# Residue replacements in a minibinder against a YHS domain-containing protein

The target was a YHS domain-containing protein from Alphaproteobacteria.

Target sequence: MKLYVLITALLGLTLFTPSYAAADEKPIYTSWRNNIAVGGYDTVSFFVGTPQLGKSEFSAQYKGATWHFQTEANRDLFLANPTAFAPQYGGYCAWAIARGKLAKGSPKHWYVENGRLYLNFNDRIRDRWLADKESFIEMADERWPDILE

Starting binder sequence: QESDEGLTPEERETRRKKREYAKEFFEKLEEMRQSSDKKIQKKLKKEMKEIIEEFQELPDDVKAKQ

Predicted structure:
């Protein structure tokens, strides 16, 4: 009686539990509603001064997410070197990563520092992050990407 | 895997220019990443925008459409 129950429970838990417990968080933040990076913004556009929404007709796949671009040219430039344009920390909130948490990064609360794109949750968090950004970047760099485990 | 085979001389020249513009853009991005001088970063941002505008004026890849 106990042996059969134990074997069944272990097999049941093993089949579901290890898969659930071993799952990493997504390397690119996307909302629960879709699998689109950076809220559908053209990530190249942040580096030339005017963030722009992308179009689904100019898309790419990168690190398990769909990325949209305003033009074919911007998509092609991204595909030539995705890490040049992808937001730091997968597009998760940079302040939150520095503090050991995963939270949404919003394209509306962006900052480019030394040619690297950072996203934050809202204006208040971005302003807090900006006030000590070198420290928060150092802290987040130490946690990323291990924090996804 | 993408080959220039079967392209006209004009199409090959367009692809060459696209590769050159992309290279110039990434070189300026790397220079921006190595600088803490805000005046330099502003200059580089303007130059990078101009490169993208020129890149966008090149013809689309004709073979990708057919």
């Amino acid at each position: 009686m106990k042996l059969y129950v134990l074997i069944t429970a272990l097999l049941g838990l093993t089949l579901f539990t290890p898969s659930y417990a071993a799952a990493d968080e997504k390397p690119i933040y996307t909302s629960w509603r879709n699998n689109i990076a950076v809220g559908g913004y053209d990530t190249v556009s942040f580096f030339v001064g005017t963030p722009q929404l992308g179009k689904s007709e100019f898309s790419a796949q990168y690190k398990g997410a769909t990325w949209h671009f305003q033009t074919e040219a911007n998509r092609d430039l991204f595909l030539a070197n995705p890490t040049a344009f992808a937001p730091q920390y997968g597009g998760y909130c940079a302040w939150a990563i520095a503090r050991g948490k995963l939270a949404k990064g919003s394209p509306k609360h962006w900052y480019v520092e030394n040619g690297r794109l950072y996203l934050n949750f809202n204006d208040r968090i971005r302003d807090r992050w900006l006030a000590d950004k070198e420290s928060f970047i150092e802290m987040a760099d130490e946690r990323w990407p291990d924090i996804l485990e | 895997q993408e080959s220039d085979e079967g392209l006209t001389p004009e199409e090959r020249e367009t692809r060459r220019k696209k590769r050159e513009y992309a290279k110039e853009f990434f070189e300026k991005l790397e220079e921006m990443r190595q600088s803490s001088d805000k005046k330099i970063q502003k200059k580089l941002k303007k130059e990078m925008k101009e490169i993208i505008e020129e890149f966008q004026e090149l013809p689309d890849d004709v073979k990708a459409k057919q």

All structures and binding outcomes described here were computed, not measured.

## Step 1: F25L and K45N

In the starting binder, F25 on helix 1 packed against target V48, L77 and F85, and K45 on helix 2 lay against V48. Together, F25L and K45N were expected to leave affinity essentially unchanged, so the starting design remained the baseline. L25 still reached L77 and F85, while N45 made no stable contact. Leucine probably preserved enough hydrophobic packing to stand in for the ring.

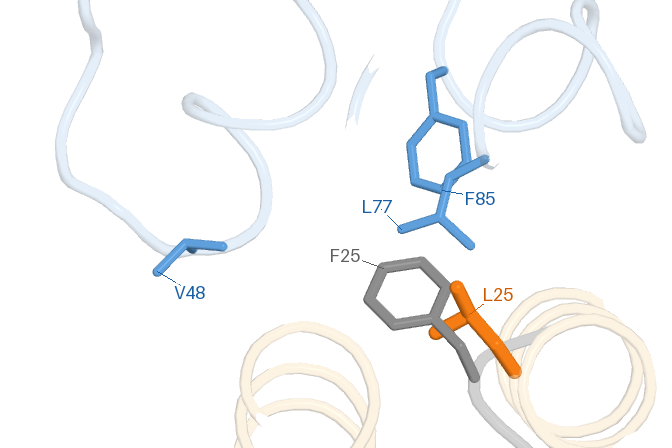
F25L beside target V48, L77 and F85, with the old side chain in gray, the new one in orange and target residues in blue. Only one of the repeated predictions is pictured each time, with dashes for its possible hydrogen bonds; the text follows the consensus of the predictions, so the two can differ.

## Step 2: F55M

Binder F55, on helix 2, rested on target A73. Its replacement with methionine was expected to enhance affinity and entered the baseline. M55 packed against L77 instead, and binder K18 gained a salt bridge to target E72. The flexible, unbranched chain may have fitted this hydrophobic surface more easily than a rigid ring.

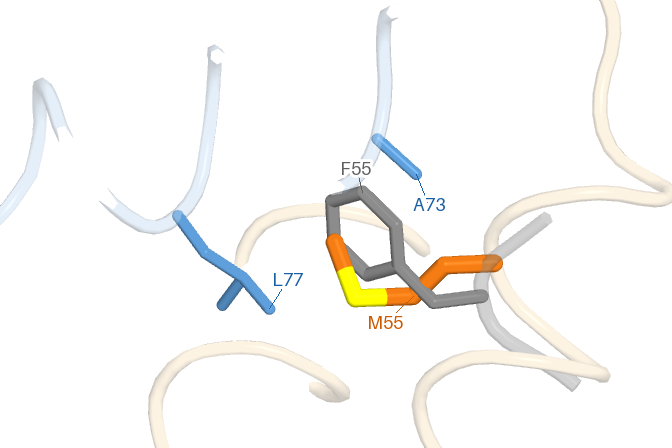
F55M with target A73 and L77.

## Step 3: R33L and Q56F

On binder helix 1, R33 hydrogen-bonded to the backbone of target A84 and G115 and packed against G115 and the like-charged R116. Q56, on helix 2, touched target T71. A large reduction in affinity was expected from R33L with Q56F, and the pair was dropped. No reliable binding arrangement emerged. Hydrophobic side chains may have suited these partly polar sites poorly, although their effects could not be separated.

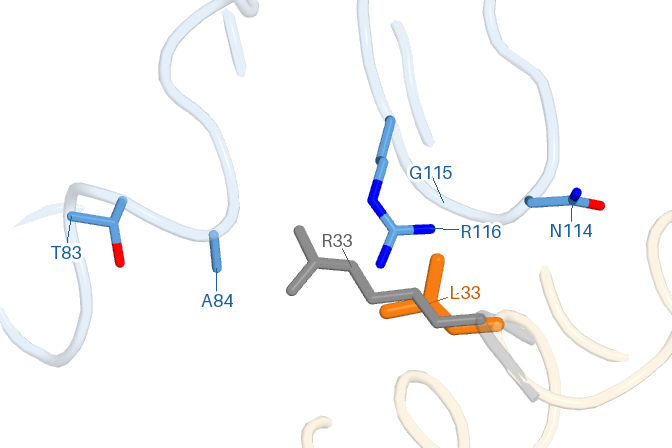
R33L overlaid on the baseline pose, near target A84, G115 and R116.

## Step 4: R33N and Q56D

The same binder residues, R33 beside target G115 and R116 and Q56 against T71, became asparagine and aspartate. This combination was expected to enhance affinity and became the baseline. N33 touched only G115. D56 packed against T71 and A73, hydrogen-bonding to T71 and the A73 backbone, although the salt bridge from binder K18 was lost. The new hydrogen bonds and relief of repulsion from R116 could both have contributed.

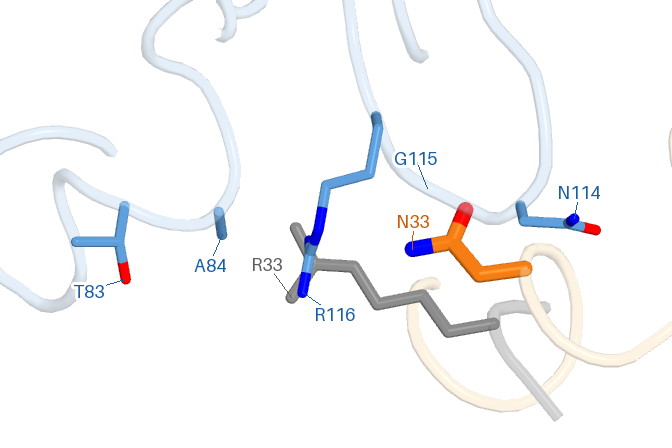
R33N with target A84, G115 and R116.

## Step 5: D37S, D60P and K65Q

These replacements all lay in binder loops. D37 and K65 had no stable target contacts, while D60 sat near the similarly negative target E72. Affinity was expected to increase, and all three were carried forward. S37 and Q65 made no lasting contact, P60 only grazed E72, and binder K18 regained its salt bridge to E72. Removing charge repulsion was a plausible cause, but no replacement was tested alone.

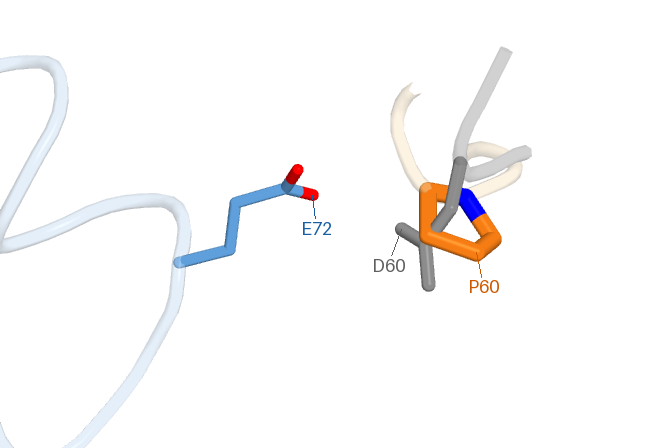
D60P beside target E72.

## Step 6: F25Q and K45R

Binder F25, packed against target V48, L77 and F85, became glutamine, and K45, also against V48, became arginine. The pair was expected to reduce affinity sharply and was not kept. The complex could not be modelled with confidence. Because K45R preserved the charge, the polar amide of Q25 on a hydrophobic patch was the likelier cause.

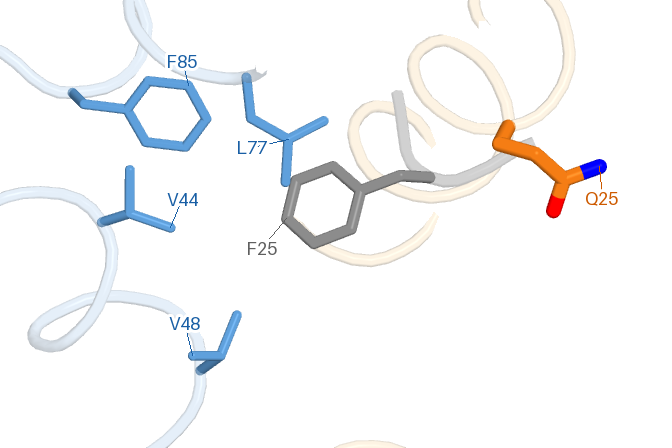
F25Q overlaid on the baseline pose, near target V44, V48, L77 and F85.

## Step 7: A22I, M32E and D56R

On binder helix 1, A22 and M32 made only marginal contact with target L77 and F47, respectively. D56 hydrogen-bonded to target T71 and A73. With A22I, M32E and D56R, much lower affinity was expected, and the baseline stood. The binder's position was uncertain. Arginine probably could not reproduce the hydrogen bonds accepted by aspartate, though added bulk at 22 or charge at 32 may also have mattered.

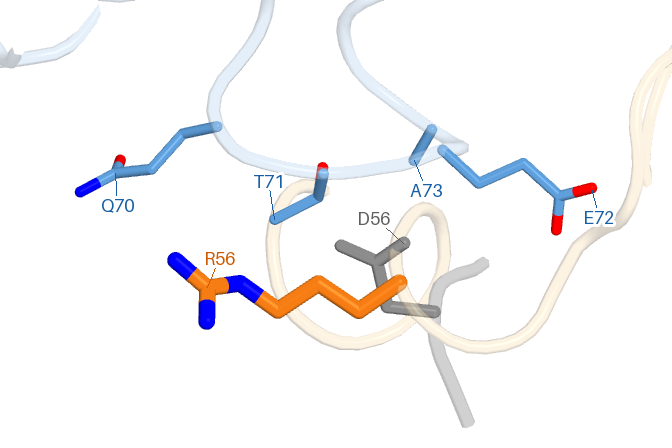
D56R overlaid on the baseline pose, near target T71, E72 and A73.

## Step 8: N33R

Binder N33, which touched target G115, was returned to arginine. This replacement was expected to reduce affinity, so asparagine stayed. R33 recovered its hydrogen bonds to the A84 and G115 backbone but again approached target R116, and binder D56 lost its contacts with A73. Repulsion and a shifted fit apparently outweighed the restored bonds, suggesting that R33N had contributed in step 4.

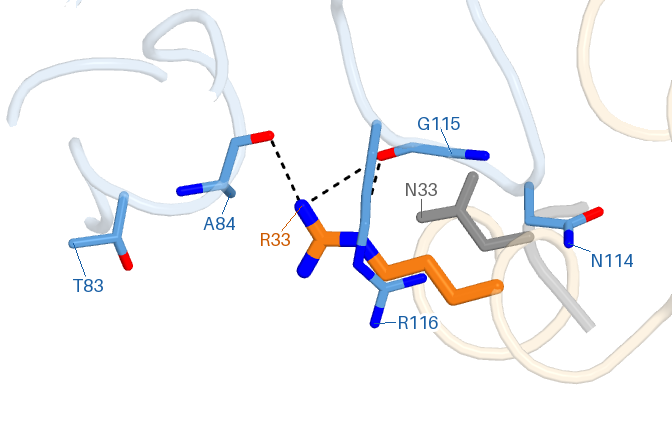
N33R with target A84, G115 and R116.

## Step 9: F26L

On binder helix 1, F26 packed against target L77, A80, N81 and F85. Leucine here was expected to reduce affinity substantially and was not adopted. L26 retained N81 and F85 but lost L77 and A80, and the hydrogen bond from binder D56 to target T71 disappeared. The smaller side chain seemed unable to span the surface covered by the ring.

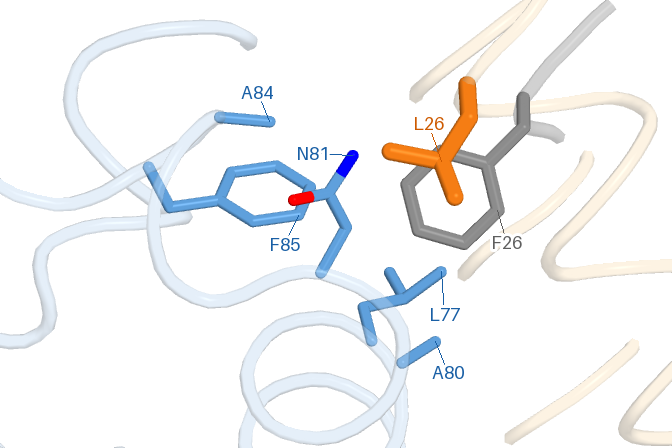
F26L with target L77, A80, N81 and F85.

## Step 10: L29A and K45D

Binder L29, on helix 1, contacted target F85, and K45 lay against target V48. L29A with K45D brought a large expected fall in affinity, leaving the baseline in place. A29 had no stable contact, D45 only brushed target F47, V48 and G49, and binder D56 lost its bond to T71. Both shorter side chains offered less nonpolar surface, and the carboxylate may have been unfavorable beside hydrophobic residues.

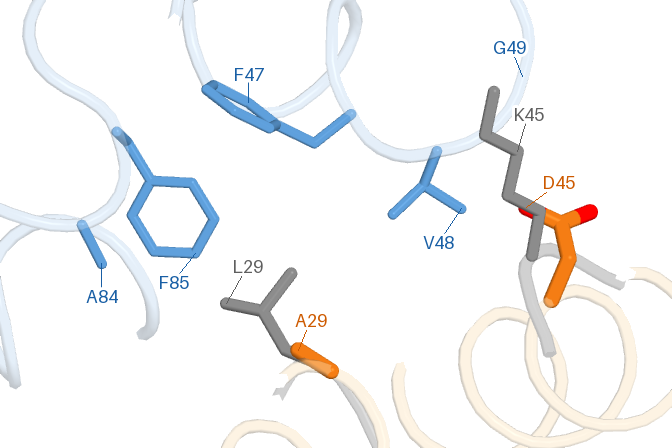
K45D and L29A with target F47, V48, G49 and F85.

## Step 11: I52W and D61R

I52, on binder helix 2, packed against target V48 and L77, while loop residue D61 made a backbone hydrogen bond to target E72. Introducing I52W and D61R was expected to reduce affinity greatly, and neither was retained. No dependable model of the complex resulted. Tryptophan may have been too large for the site, whereas arginine could in principle have kept a backbone bond.

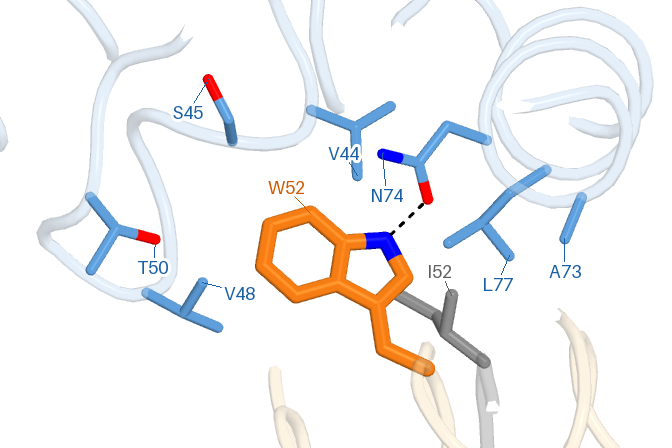
I52W with target V44, V48, N74 and L77.

## Step 12: F26W and L29V

Binder F26 covered the target surface from L77 to F85, and L29 also touched F85. Far weaker binding was expected after F26W and L29V, so the baseline was unchanged. The binder could not be placed reliably. The larger ring may have crowded its site, while the shorter, β-branched valine may have packed poorly or destabilized helix 1.

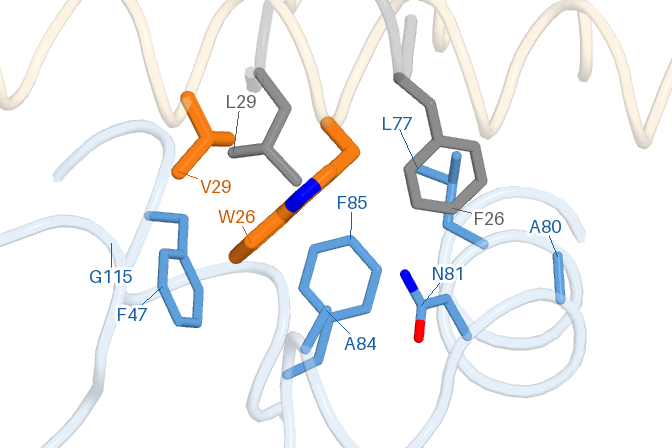
F26W and L29V with target L77, A80, N81 and F85.

## Step 13: F25Y

Tyrosine replaced binder F25, adding a hydroxyl to the ring that contacted target V48, L77 and F85. The expected result was a large reduction in affinity, and phenylalanine was kept. The model gave no trustworthy placement. Taken with the variants containing L25 and Q25, this suggested a site that accepted a smaller hydrophobic group but not a polar one.

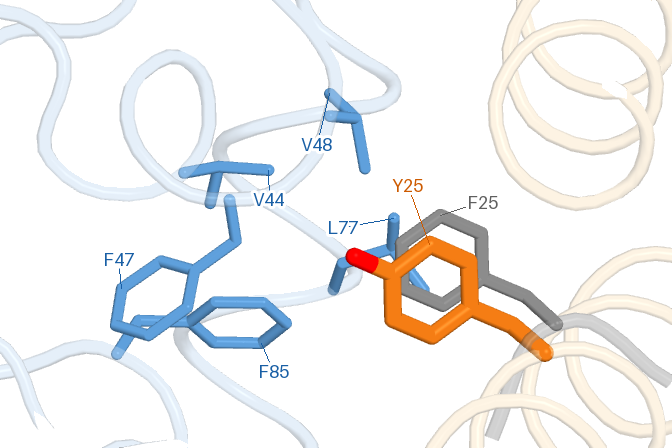
F25Y with target V48, L77 and F85.

## Step 14: F26E and I52W

Binder F26 and I52 both contacted target L77, with F26 extending to A80, N81 and F85, and I52 to V48. F26E combined with I52W was expected to reduce affinity severely and was set aside. The binding mode was unresolved. Glutamate probably placed charge on a largely hydrophobic surface. Tryptophan at 52 was again suspect, though it was never tested alone.

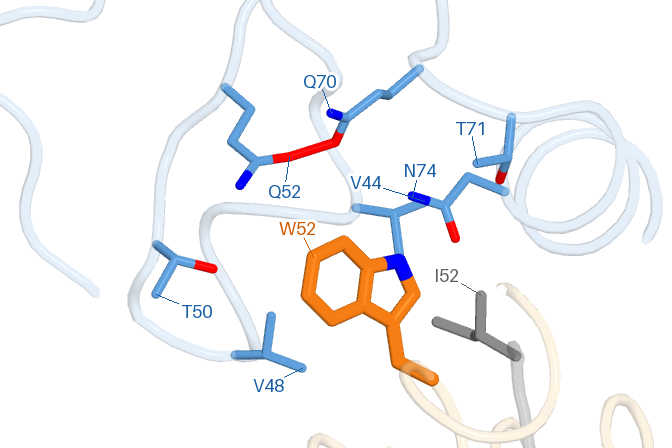
I52W with target V44, V48, T71 and N74.

## Step 15: F26L, I52E and P60L

The same L77 contacts, binder F26 and I52, became leucine and glutamate, while P60, at the edge of target E72, became leucine. Affinity was expected to drop steeply, and the baseline was retained. L26 again missed L77 and A80, E52 made only glancing contacts around V48 and L77, and L60 packed against E72. F26L alone had been costly, so any further penalty from placing glutamate among nonpolar residues remained uncertain.

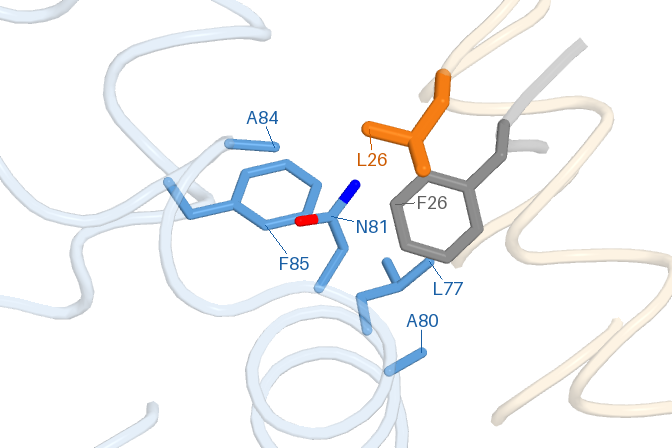
F26L with target L77, A80, N81 and F85.

## Step 16: M55L and D56T

On binder helix 2, M55 packed against target A73 and L77, and D56 hydrogen-bonded to T71 and A73. M55L and D56T together were expected to reduce affinity considerably and were not carried forward. L55 kept only L77, T56 scarcely reached T71 and A73, and the salt bridge from binder K18 disappeared. Lost hydrogen bonds and diminished packing may both have been responsible.

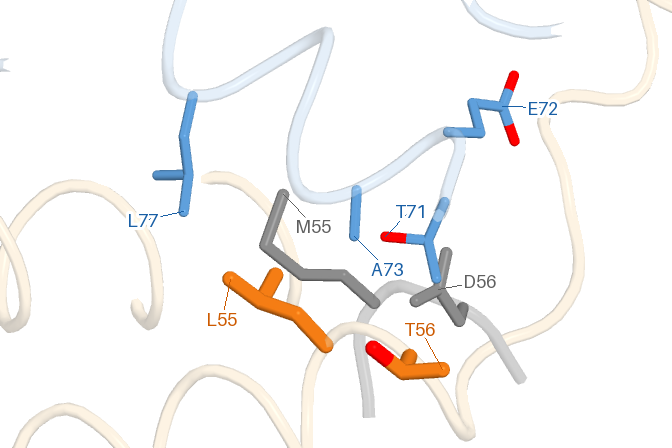
D56T and M55L with target T71, A73 and L77.

## Step 17: M48I

Binder M48, on helix 2, packed against target V48. With isoleucine, a large reduction in affinity was expected, so methionine remained. I48 still touched V48, but binder K49 lost that contact and D56 no longer packed against target A73. These modest changes did not fully explain the outcome, although β-branching may have disturbed the helix.

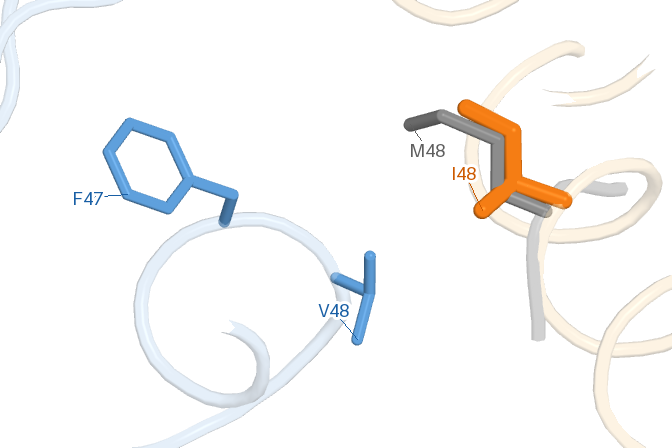
Binder M48I with target F47 and V48.

## Final design and target preferences

The best design came from step 5 and carried R33N, D37S, F55M, Q56D, D60P and K65Q. It was expected to have much higher affinity than the starting binder, and its interface was modelled with confidence.

Final binder sequence: QESDEGLTPEERETRRKKREYAKEFFEKLEEMNQSSSKKIQKKLKKEMKEIIEEMDELPPDVKAQQ

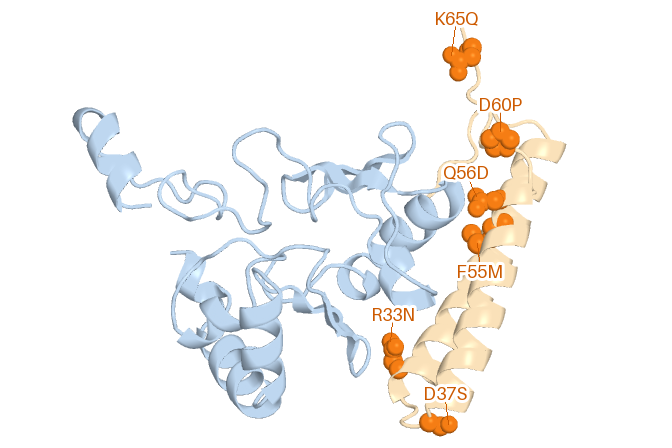
The final complex, with the target in pale blue, the binder in pale orange and side chains that differ from the start as orange spheres.

The predictions favored close hydrophobic packing against target V48, L77 and F85, supplied by binder F25, F26, L29, M48, I52 and M55. Single replacements supported phenylalanine over tyrosine at 25 and over leucine at 26, and methionine over isoleucine at 48 and over phenylalanine at 55. Leucine at 25 was tolerated alongside K45N. Combined replacements argued less directly against shortening L29, placing tryptophan at 26 or 52, or putting polar or acidic groups into this patch.

Around the patch, the predictions favored short polar side chains and compatible charges. Binder D56 hydrogen-bonded to target T71 and A73, while K18 and the backbone of D61 engaged target E72. Neutral asparagine at 33 was preferred to arginine near target R116, and the best design had no acid at 60 beside E72, so like charges at either edge appeared best avoided.